Side-chain edits in a minibinder against the UPF0102 protein IMCC1989_627

Target, from Gammaproteobacteria (possibly a single domain): MKTKAIGTIAEEAAKDYLCKNQLNFIEKNYHCRQGEIDLIMKEGKLLVFIEVRYRKSKRYGTGIDSITKEKQRRIISAARHYLHKHKLTEAVSCRFDIIGVEPAQKKHKDDSTNKSFYFHWLKHAFY

Starting binder, 83 residues: MELELEGYRVRYRIEPVVRLDREGELRRGYAFLLELRPLDDEEPRPPKSGVYPTREENRAEVRRLAREGALREIVRQFIRDIQ

Structure prediction before any mutation:
């Protein structure tokens, strides 16, 4: 089983990009009844909840930089659950980011983990 | 923004952050995000970092606190915490 969904590949690429930009990885694919968080990372002591958006289109402003209010509420609810579960009430500051992922080019069709991507990182995207 | 204090080079930013309060609500505020590096340290290591939320709800008041010396007190506390 060597095939990975493009969404998973994009998420891993986003994680690697963010690590190269001074974030430290904590957890991926956090799920609870109320919602989901794609990536949880830290910038120093600041906890960062990250939504990853994969787009094949180069159309600017078609949703790469924003998500619906319903999706925002679900991410916020999942973050609330995460903070409560880990007893971080009043203990940590956090923020919500969006990172857009677009394919750049195809160099190796039989090795999808080496795909090139463009990244559009929006810090403090919602709250 | 930079300052030097007690043998450290201090870089800081003022950033909007949220925290979970005791009522289960995410509350918006501002924090000092600090990075400290010893003045004599030439090694390629990440600086020590910290997040120090303020009680202020707007950026202008946080900037005023920084100019009035509250930041220096926070930095002194951070230096004690990492030792």
């Amino acid at each position: 089983m060597k095939t990975k969904a493009i969404g998973t590949i994009a998420e891993e690429a986003a994680k690697d990009y963010l690590c190269k930009n001074q974030l430290n990885f904590i957890e991926k694919n956090y799920h609870c009844r109320q919602g989901e968080i794609d990536l949880i990372m830290k910038e120093g002591k600041l906890l960062v909840f990250i939504e990853v958006r994969y787009r094949k289109s180069k159309r600017y402003g078609t949703g790469i930089d924003s998500i619906t209010k319903e999706k925002q509420r679900r991410i916020i609810s999942a973050a609330r659950h995460y903070l409560h579960k880990h007893k971080l009430t009043e203990a940590v500051s956090c923020r919500f980011d969006i990172i857009g992922v677009e394919p750049a080019q195809k160099k190796h069709k039989d090795d999808s983990t080496n795909k090139s991507f463009y990244f559009h990182w929006l810090k403090h995207a919602f709250y | 923004m930079e300052l030097e204090l007690e043998g450290y080079r201090v870089r800081y930013r003022i950033e909007p952050v949220v925290r979970l309060d005791r009522e289960g609500e995410l509350r918006r505020g501002y924090a000092f995000l600090l990075e400290l590096r010893p003045l004599d340290d030439e090694e390629p290591r990440p600086p020590k970092s910290g997040v120090y939320p303020t009680r202020e709800e707007n950026r202008a008041e946080v900037r005023r606190l920084a100019r009035e010396g509250a930041l220096r007190e926070i930095v002194r506390q951070f230096i004690r915490d990492i030792q």

The site spanned target strands, loops and a helix. Binder strand 2 made backbone hydrogen bonds to target C94, E90 and H124, and its L20 lay against target R80, L83, H84 and T89. From strand 3, binder L26 met target F96; from strand 4, binder V51 met target K45 and L46. All structures and changes in binding were computed, not measured. Each mutant was built on and compared with the reference, the best design up to that point.

1. Bearing V51L, the binder was predicted to bind with about unchanged strength. The longer strand 4 side chain kept target L46 and traded K45 for E43, while its backbone hydrogen-bonded to all three. The pose shifted and other contacts were lost, perhaps offsetting these gains.

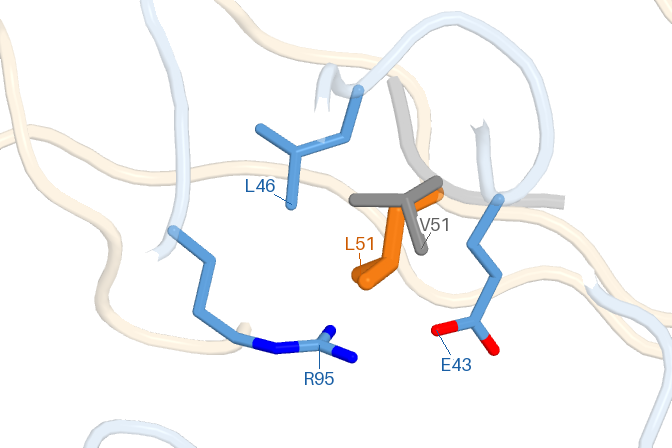
V51L near target E43, L46 and R95, with the old binder overlaid on the new pose (old side chain gray, new orange, target blue). Here and below, any dashes link polar atoms that lie close in one sampled model; the text follows the consensus of the predictions, so the two can differ.

2. The L33E complex was predicted to be tighter, and became the reference. In strand 3, leucine had only grazed target E43 and L46. Glutamate formed a salt bridge with target K123, which plausibly outweighed the like charge of nearby E43. Binder S49 also gained hydrogen bonds to target Q22.

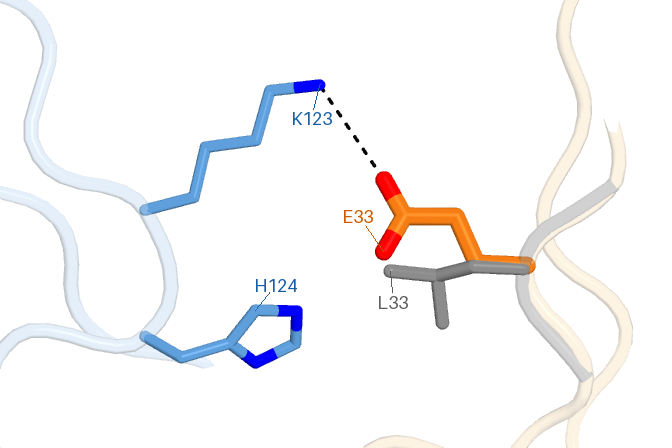
L33E with target K123 and H124, the old binder overlaid on the new pose.

3. With K48S and P53F together, predicted affinity fell sharply. In strand 4, binder K48 had brushed target Q22, and P53 had rested against target S93. The mutant could not be placed reliably, so neither edit could be singled out.

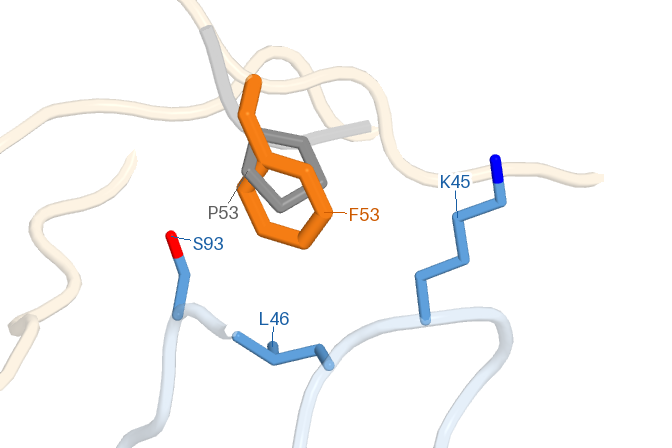
P53F with target K45, L46 and S93.

4. Against the reference, the P16M and V17I mutant lost on predicted affinity. In strand 2, methionine kept the backbone bond to target H124 and reached Y127, while isoleucine held target L46 but lost S93. Binder L20 also lost target R80. The larger pair may have seated the strand less well.

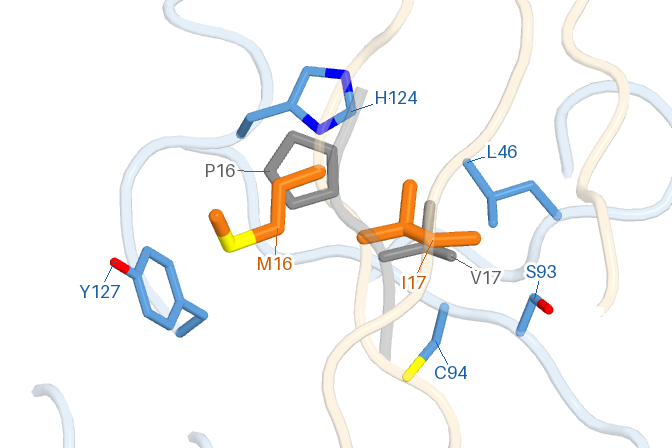
P16M and V17I with target L46, S93, C94, H124 and Y127.

5. S49D was predicted to underperform the reference by a wide margin. The strand 4 serine had hydrogen-bonded to target Q22; aspartate only skimmed target K45, and binder V51 and P53 lost contacts too. A negative charge may suit this spot poorly and unsettle the strand.

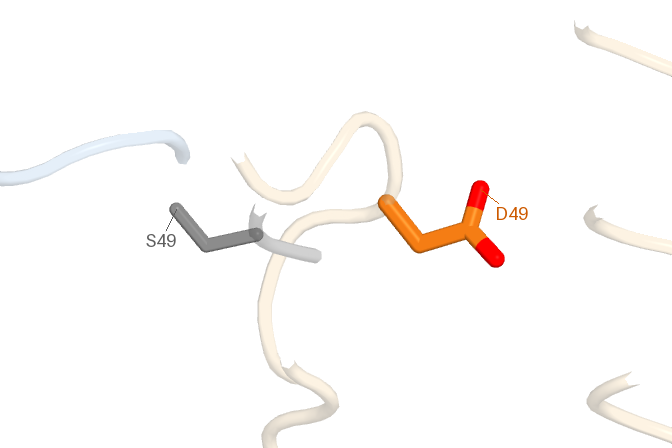
S49D, the old binder overlaid on the new pose, with no target residue close enough to draw.

6. With L26F, binding was expected to increase, and this mutant became the reference. Leucine had touched target R80 and F96; phenylalanine added I76, L83 and C94. The ring probably filled this largely hydrophobic patch between helix and strand more completely. The gain came even though binder S49 lost its bonds to target Q22.

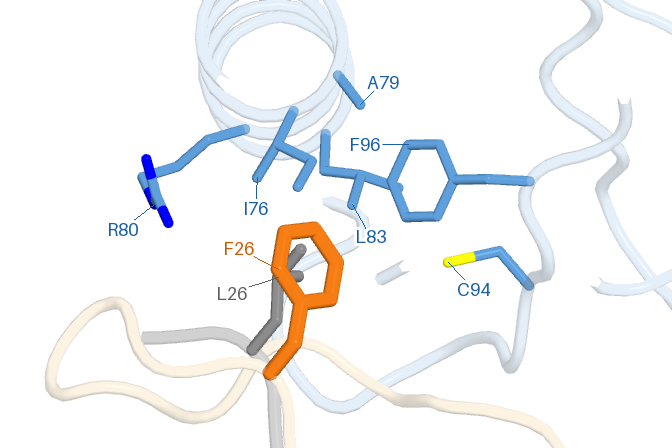
L26F with target I76, A79, R80, L83, C94 and F96.

7. Bearing R55G, the binder was predicted to bind less strongly. This loop arginine had only marginally met target E90, and glycine made no lasting contact. The pose shifted, separating binder F26 from target C94 and binder E33 from target K123. Added flexibility or the lost positive charge might have been responsible.

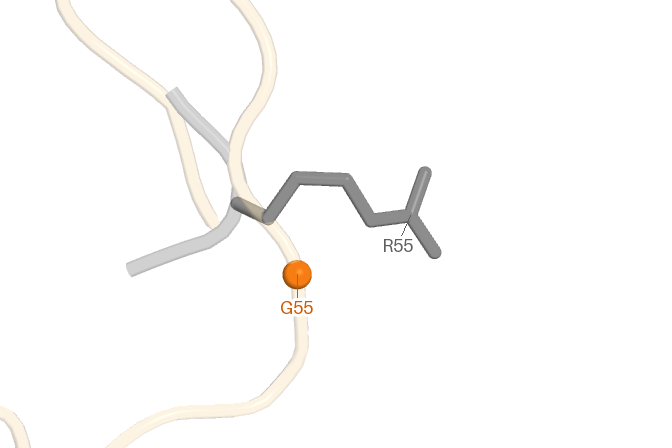
R55G, the old binder overlaid on the new pose, with no target residue within drawing range.

8. The R19Y complex was predicted to be weaker than the reference. The strand 2 arginine had lain against target E90 and V92, whereas tyrosine only grazed these and S93. A flexible, positive side chain probably suited this acidic loop better than a rigid ring.

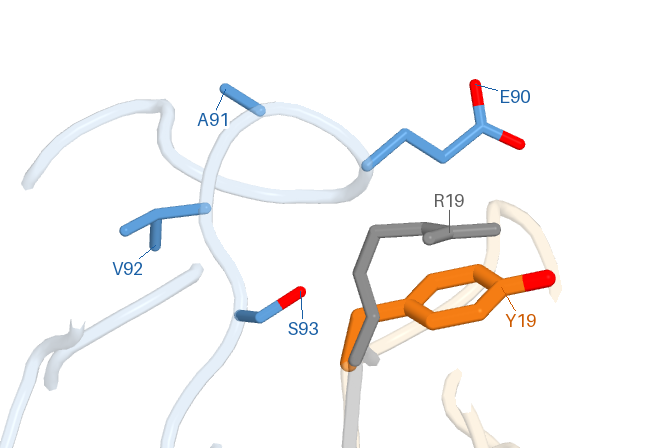
R19Y with target E90, A91, V92 and S93.

9. With F26W, predicted affinity held steady. Tryptophan met the same target residues as phenylalanine: I76, R80, L83, C94 and F96. The patch apparently accommodated the larger ring without rewarding it, and phenylalanine stayed.

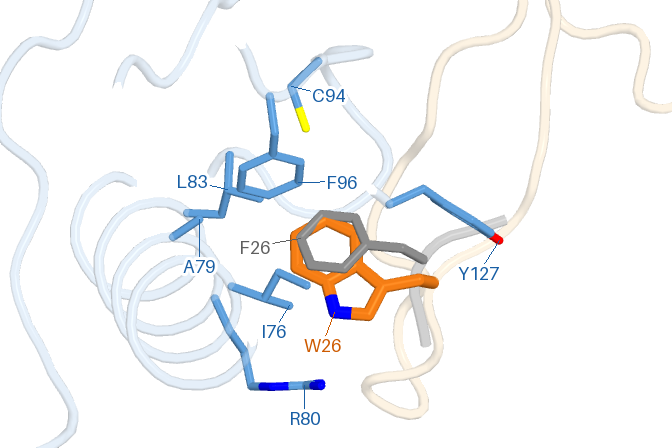
F26W with target I76, A79, R80, L83, C94, F96 and Y127.

10. The P53E and D81E mutant lost to the reference on predicted affinity. Binder P53 had contacted target K45, L46 and S93; glutamate kept only S93, adding a hydrogen bond to it. In binder helix 2, E81 lost the salt bridge that D81 had made with target K45. Either loss could have mattered, as could binder F26 leaving target C94 and F96.

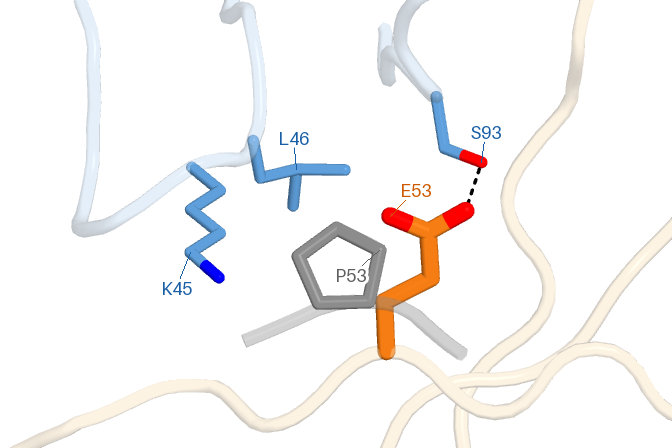
P53E with target K45, L46 and S93.

11. K48I was predicted to perform much like the reference. Lysine and isoleucine both lay at the fringe of target Q22, suggesting that this side chain contributed little to the interface.

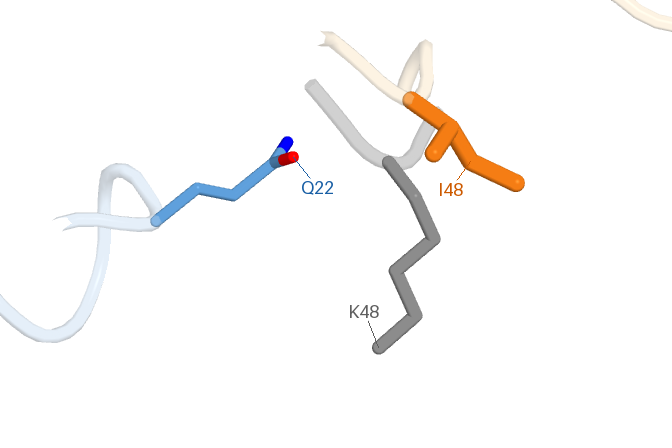
K48I with target Q22.

12. With Y52I, binding was expected to decrease. The strand 4 tyrosine had rested against target G44 and K45, but isoleucine held no stable contact. The pose shifted and binder E33 lost its salt bridge to target K123, as though the ring had helped position the binder.

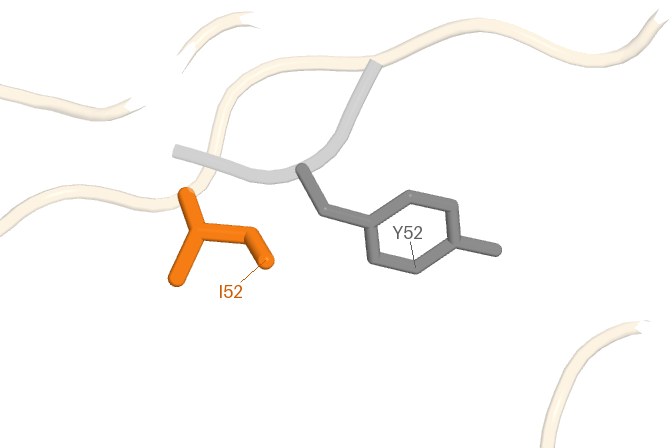
Y52I, the old binder overlaid on the new pose, with no target residue near enough to show.

13. Bearing R28K, the binder was predicted to bind about as strongly as before. The strand 3 arginine had lain against target Y127 and hydrogen-bonded to it. Lysine did neither, so that interaction appeared dispensable.

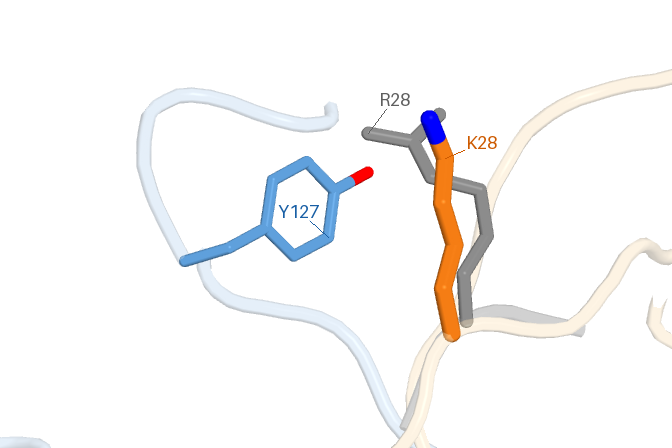
R28K with target Y127.

14. The complex carrying P16L and P53Q was predicted to be less tight. Leucine kept the backbone bond to target H124 and added Y127. Glutamine hydrogen-bonded to target S93 but gave up proline's contacts with K45 and L46, and binder V51 lost backbone bonds to target E43 and K45. Strand 4 may have loosened, though the edits were not separated.

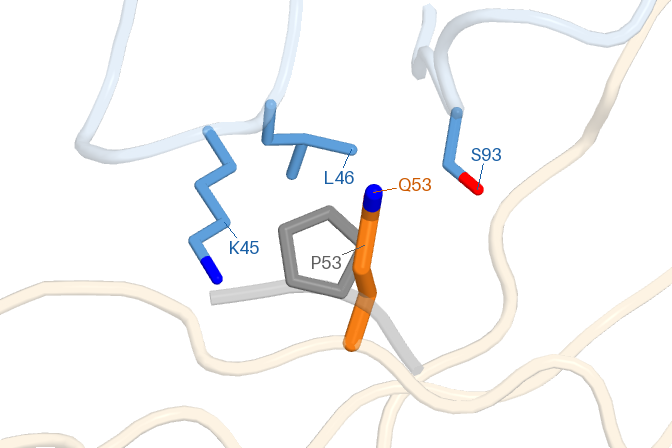
P53Q with target K45, L46 and S93.

15. With V18I, predicted affinity was essentially unchanged. Isoleucine kept the backbone bond to target C94 and the contacts with C94 and Y127. It also reached target F96, but binder F26 lost that residue, so one contact may simply have replaced another.

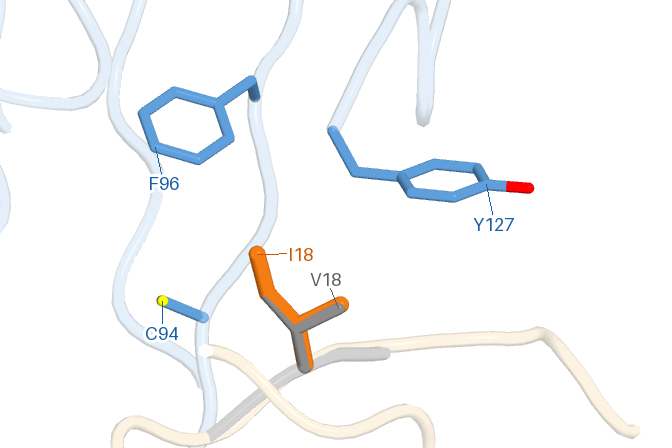
V18I with target C94, F96 and Y127.

16. Against the reference, P53Y lost on predicted affinity. Tyrosine only brushed target S93, where proline had fitted against K45, L46 and S93. This single edit suggested that compact proline suited the spot, consistent with the three double mutants that had replaced it.

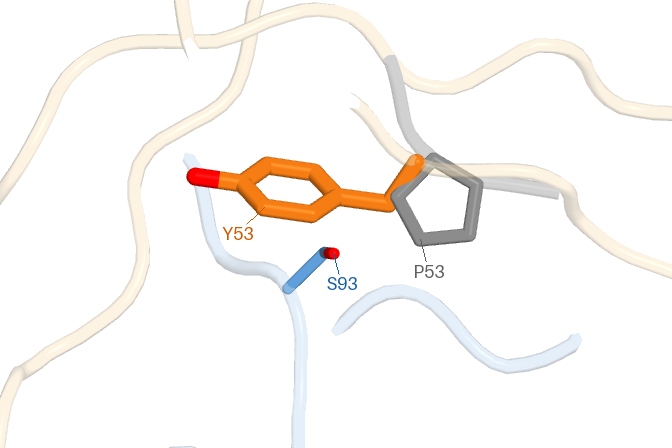
P53Y with target S93, the old binder overlaid on the new pose.

17. Y52D was predicted to fall far short of the reference. Aspartate lost tyrosine's contacts with target G44 and K45, and binder V51 lost its backbone bond to target E43. Placing a negative charge near E43 may have compounded the removal of the ring.

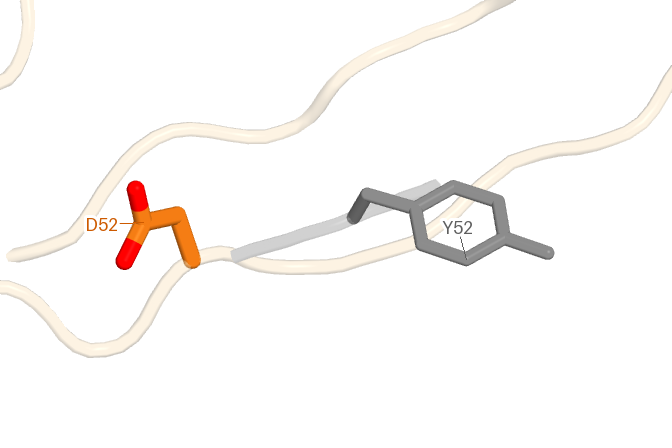
Y52D, the old binder overlaid on the new pose, with no target residue close enough to draw.

18. With Y52L, binding was expected to decrease. Leucine also failed to hold target G44 and K45, and binder E33 again parted from target K123. Hydrophobicity alone did not seem to replace tyrosine's shape and reach.

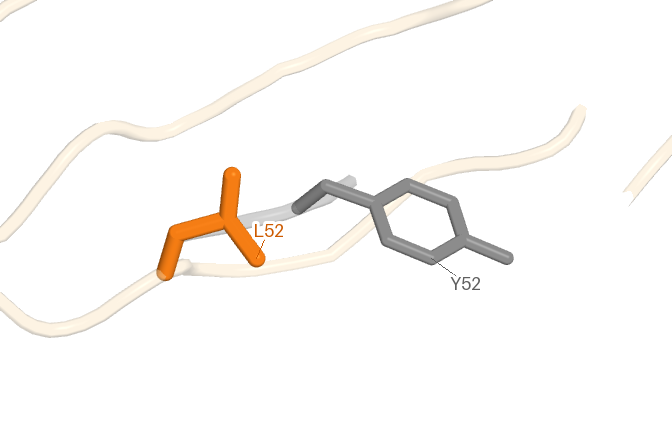
Y52L, the old binder overlaid on the new pose, with no target residue within drawing range.

19. Bearing V18Y and S49H, the binder was predicted to bind more strongly, and became the reference. Y18 kept the backbone bond to target C94 and the contact with Y127, but no longer nestled against C94. Where serine had only skirted target N21, Q22 and E43, H49 lay against Q22 and bonded to it through the backbone. Binder F26 gained target A79 and Y127, while binder E33 lost target K123. Fuller packing may explain the gain, but neither edit was tested alone.

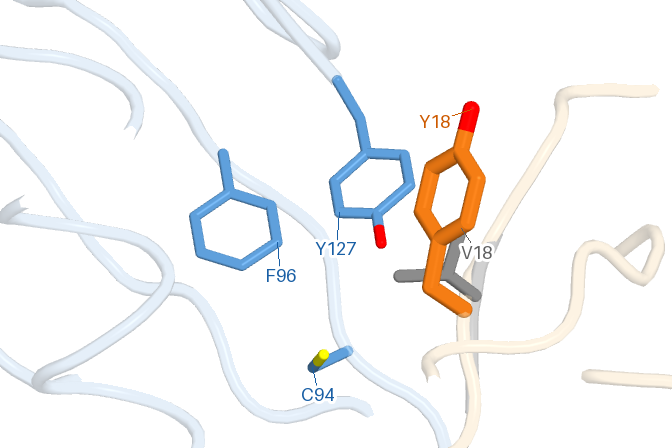
V18Y with target C94, F96 and Y127.

This mutant was the best overall. It carried V18Y, L26F, L33E and S49H, and was predicted to bind far better than the starting design, with a confidently modelled interface.

Final binder: MELELEGYRVRYRIEPVYRLDREGEFRRGYAFELELRPLDDEEPRPPKHGVYPTREENRAEVRRLAREGALREIVRQFIRDIQ

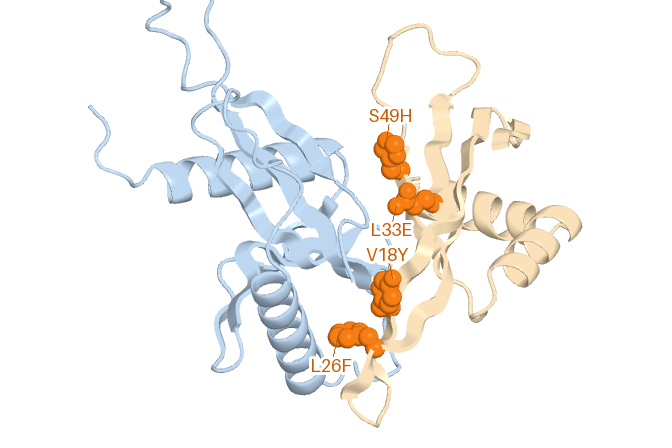
The final complex, with the target pale blue, the binder pale orange and the side chains that differ from the start as orange spheres.

The predictions favored an aromatic ring at binder position 26, against target I76, A79, R80, L83, C94 and F96; phenylalanine sufficed. They favored glutamate at position 33, which finally paired with target R95 and hydrogen-bonded to H124. Binder strand 2 supplied backbone bonds to target H124, C94 and E90 throughout much of the series, with L20 against the target helix and arginine preferred to tyrosine at position 19. Binder Y18 and H49 were favored as a pair, and Y52 and P53 were best retained beside the target's K45 region. Positions 28, 48 and 51 tolerated the replacements tried, without gain. The predictions argued against glycine at binder position 55, against enlarging 16 and 17 together, and strongly against aspartate at 49 or 52 and the combination of K48S with P53F.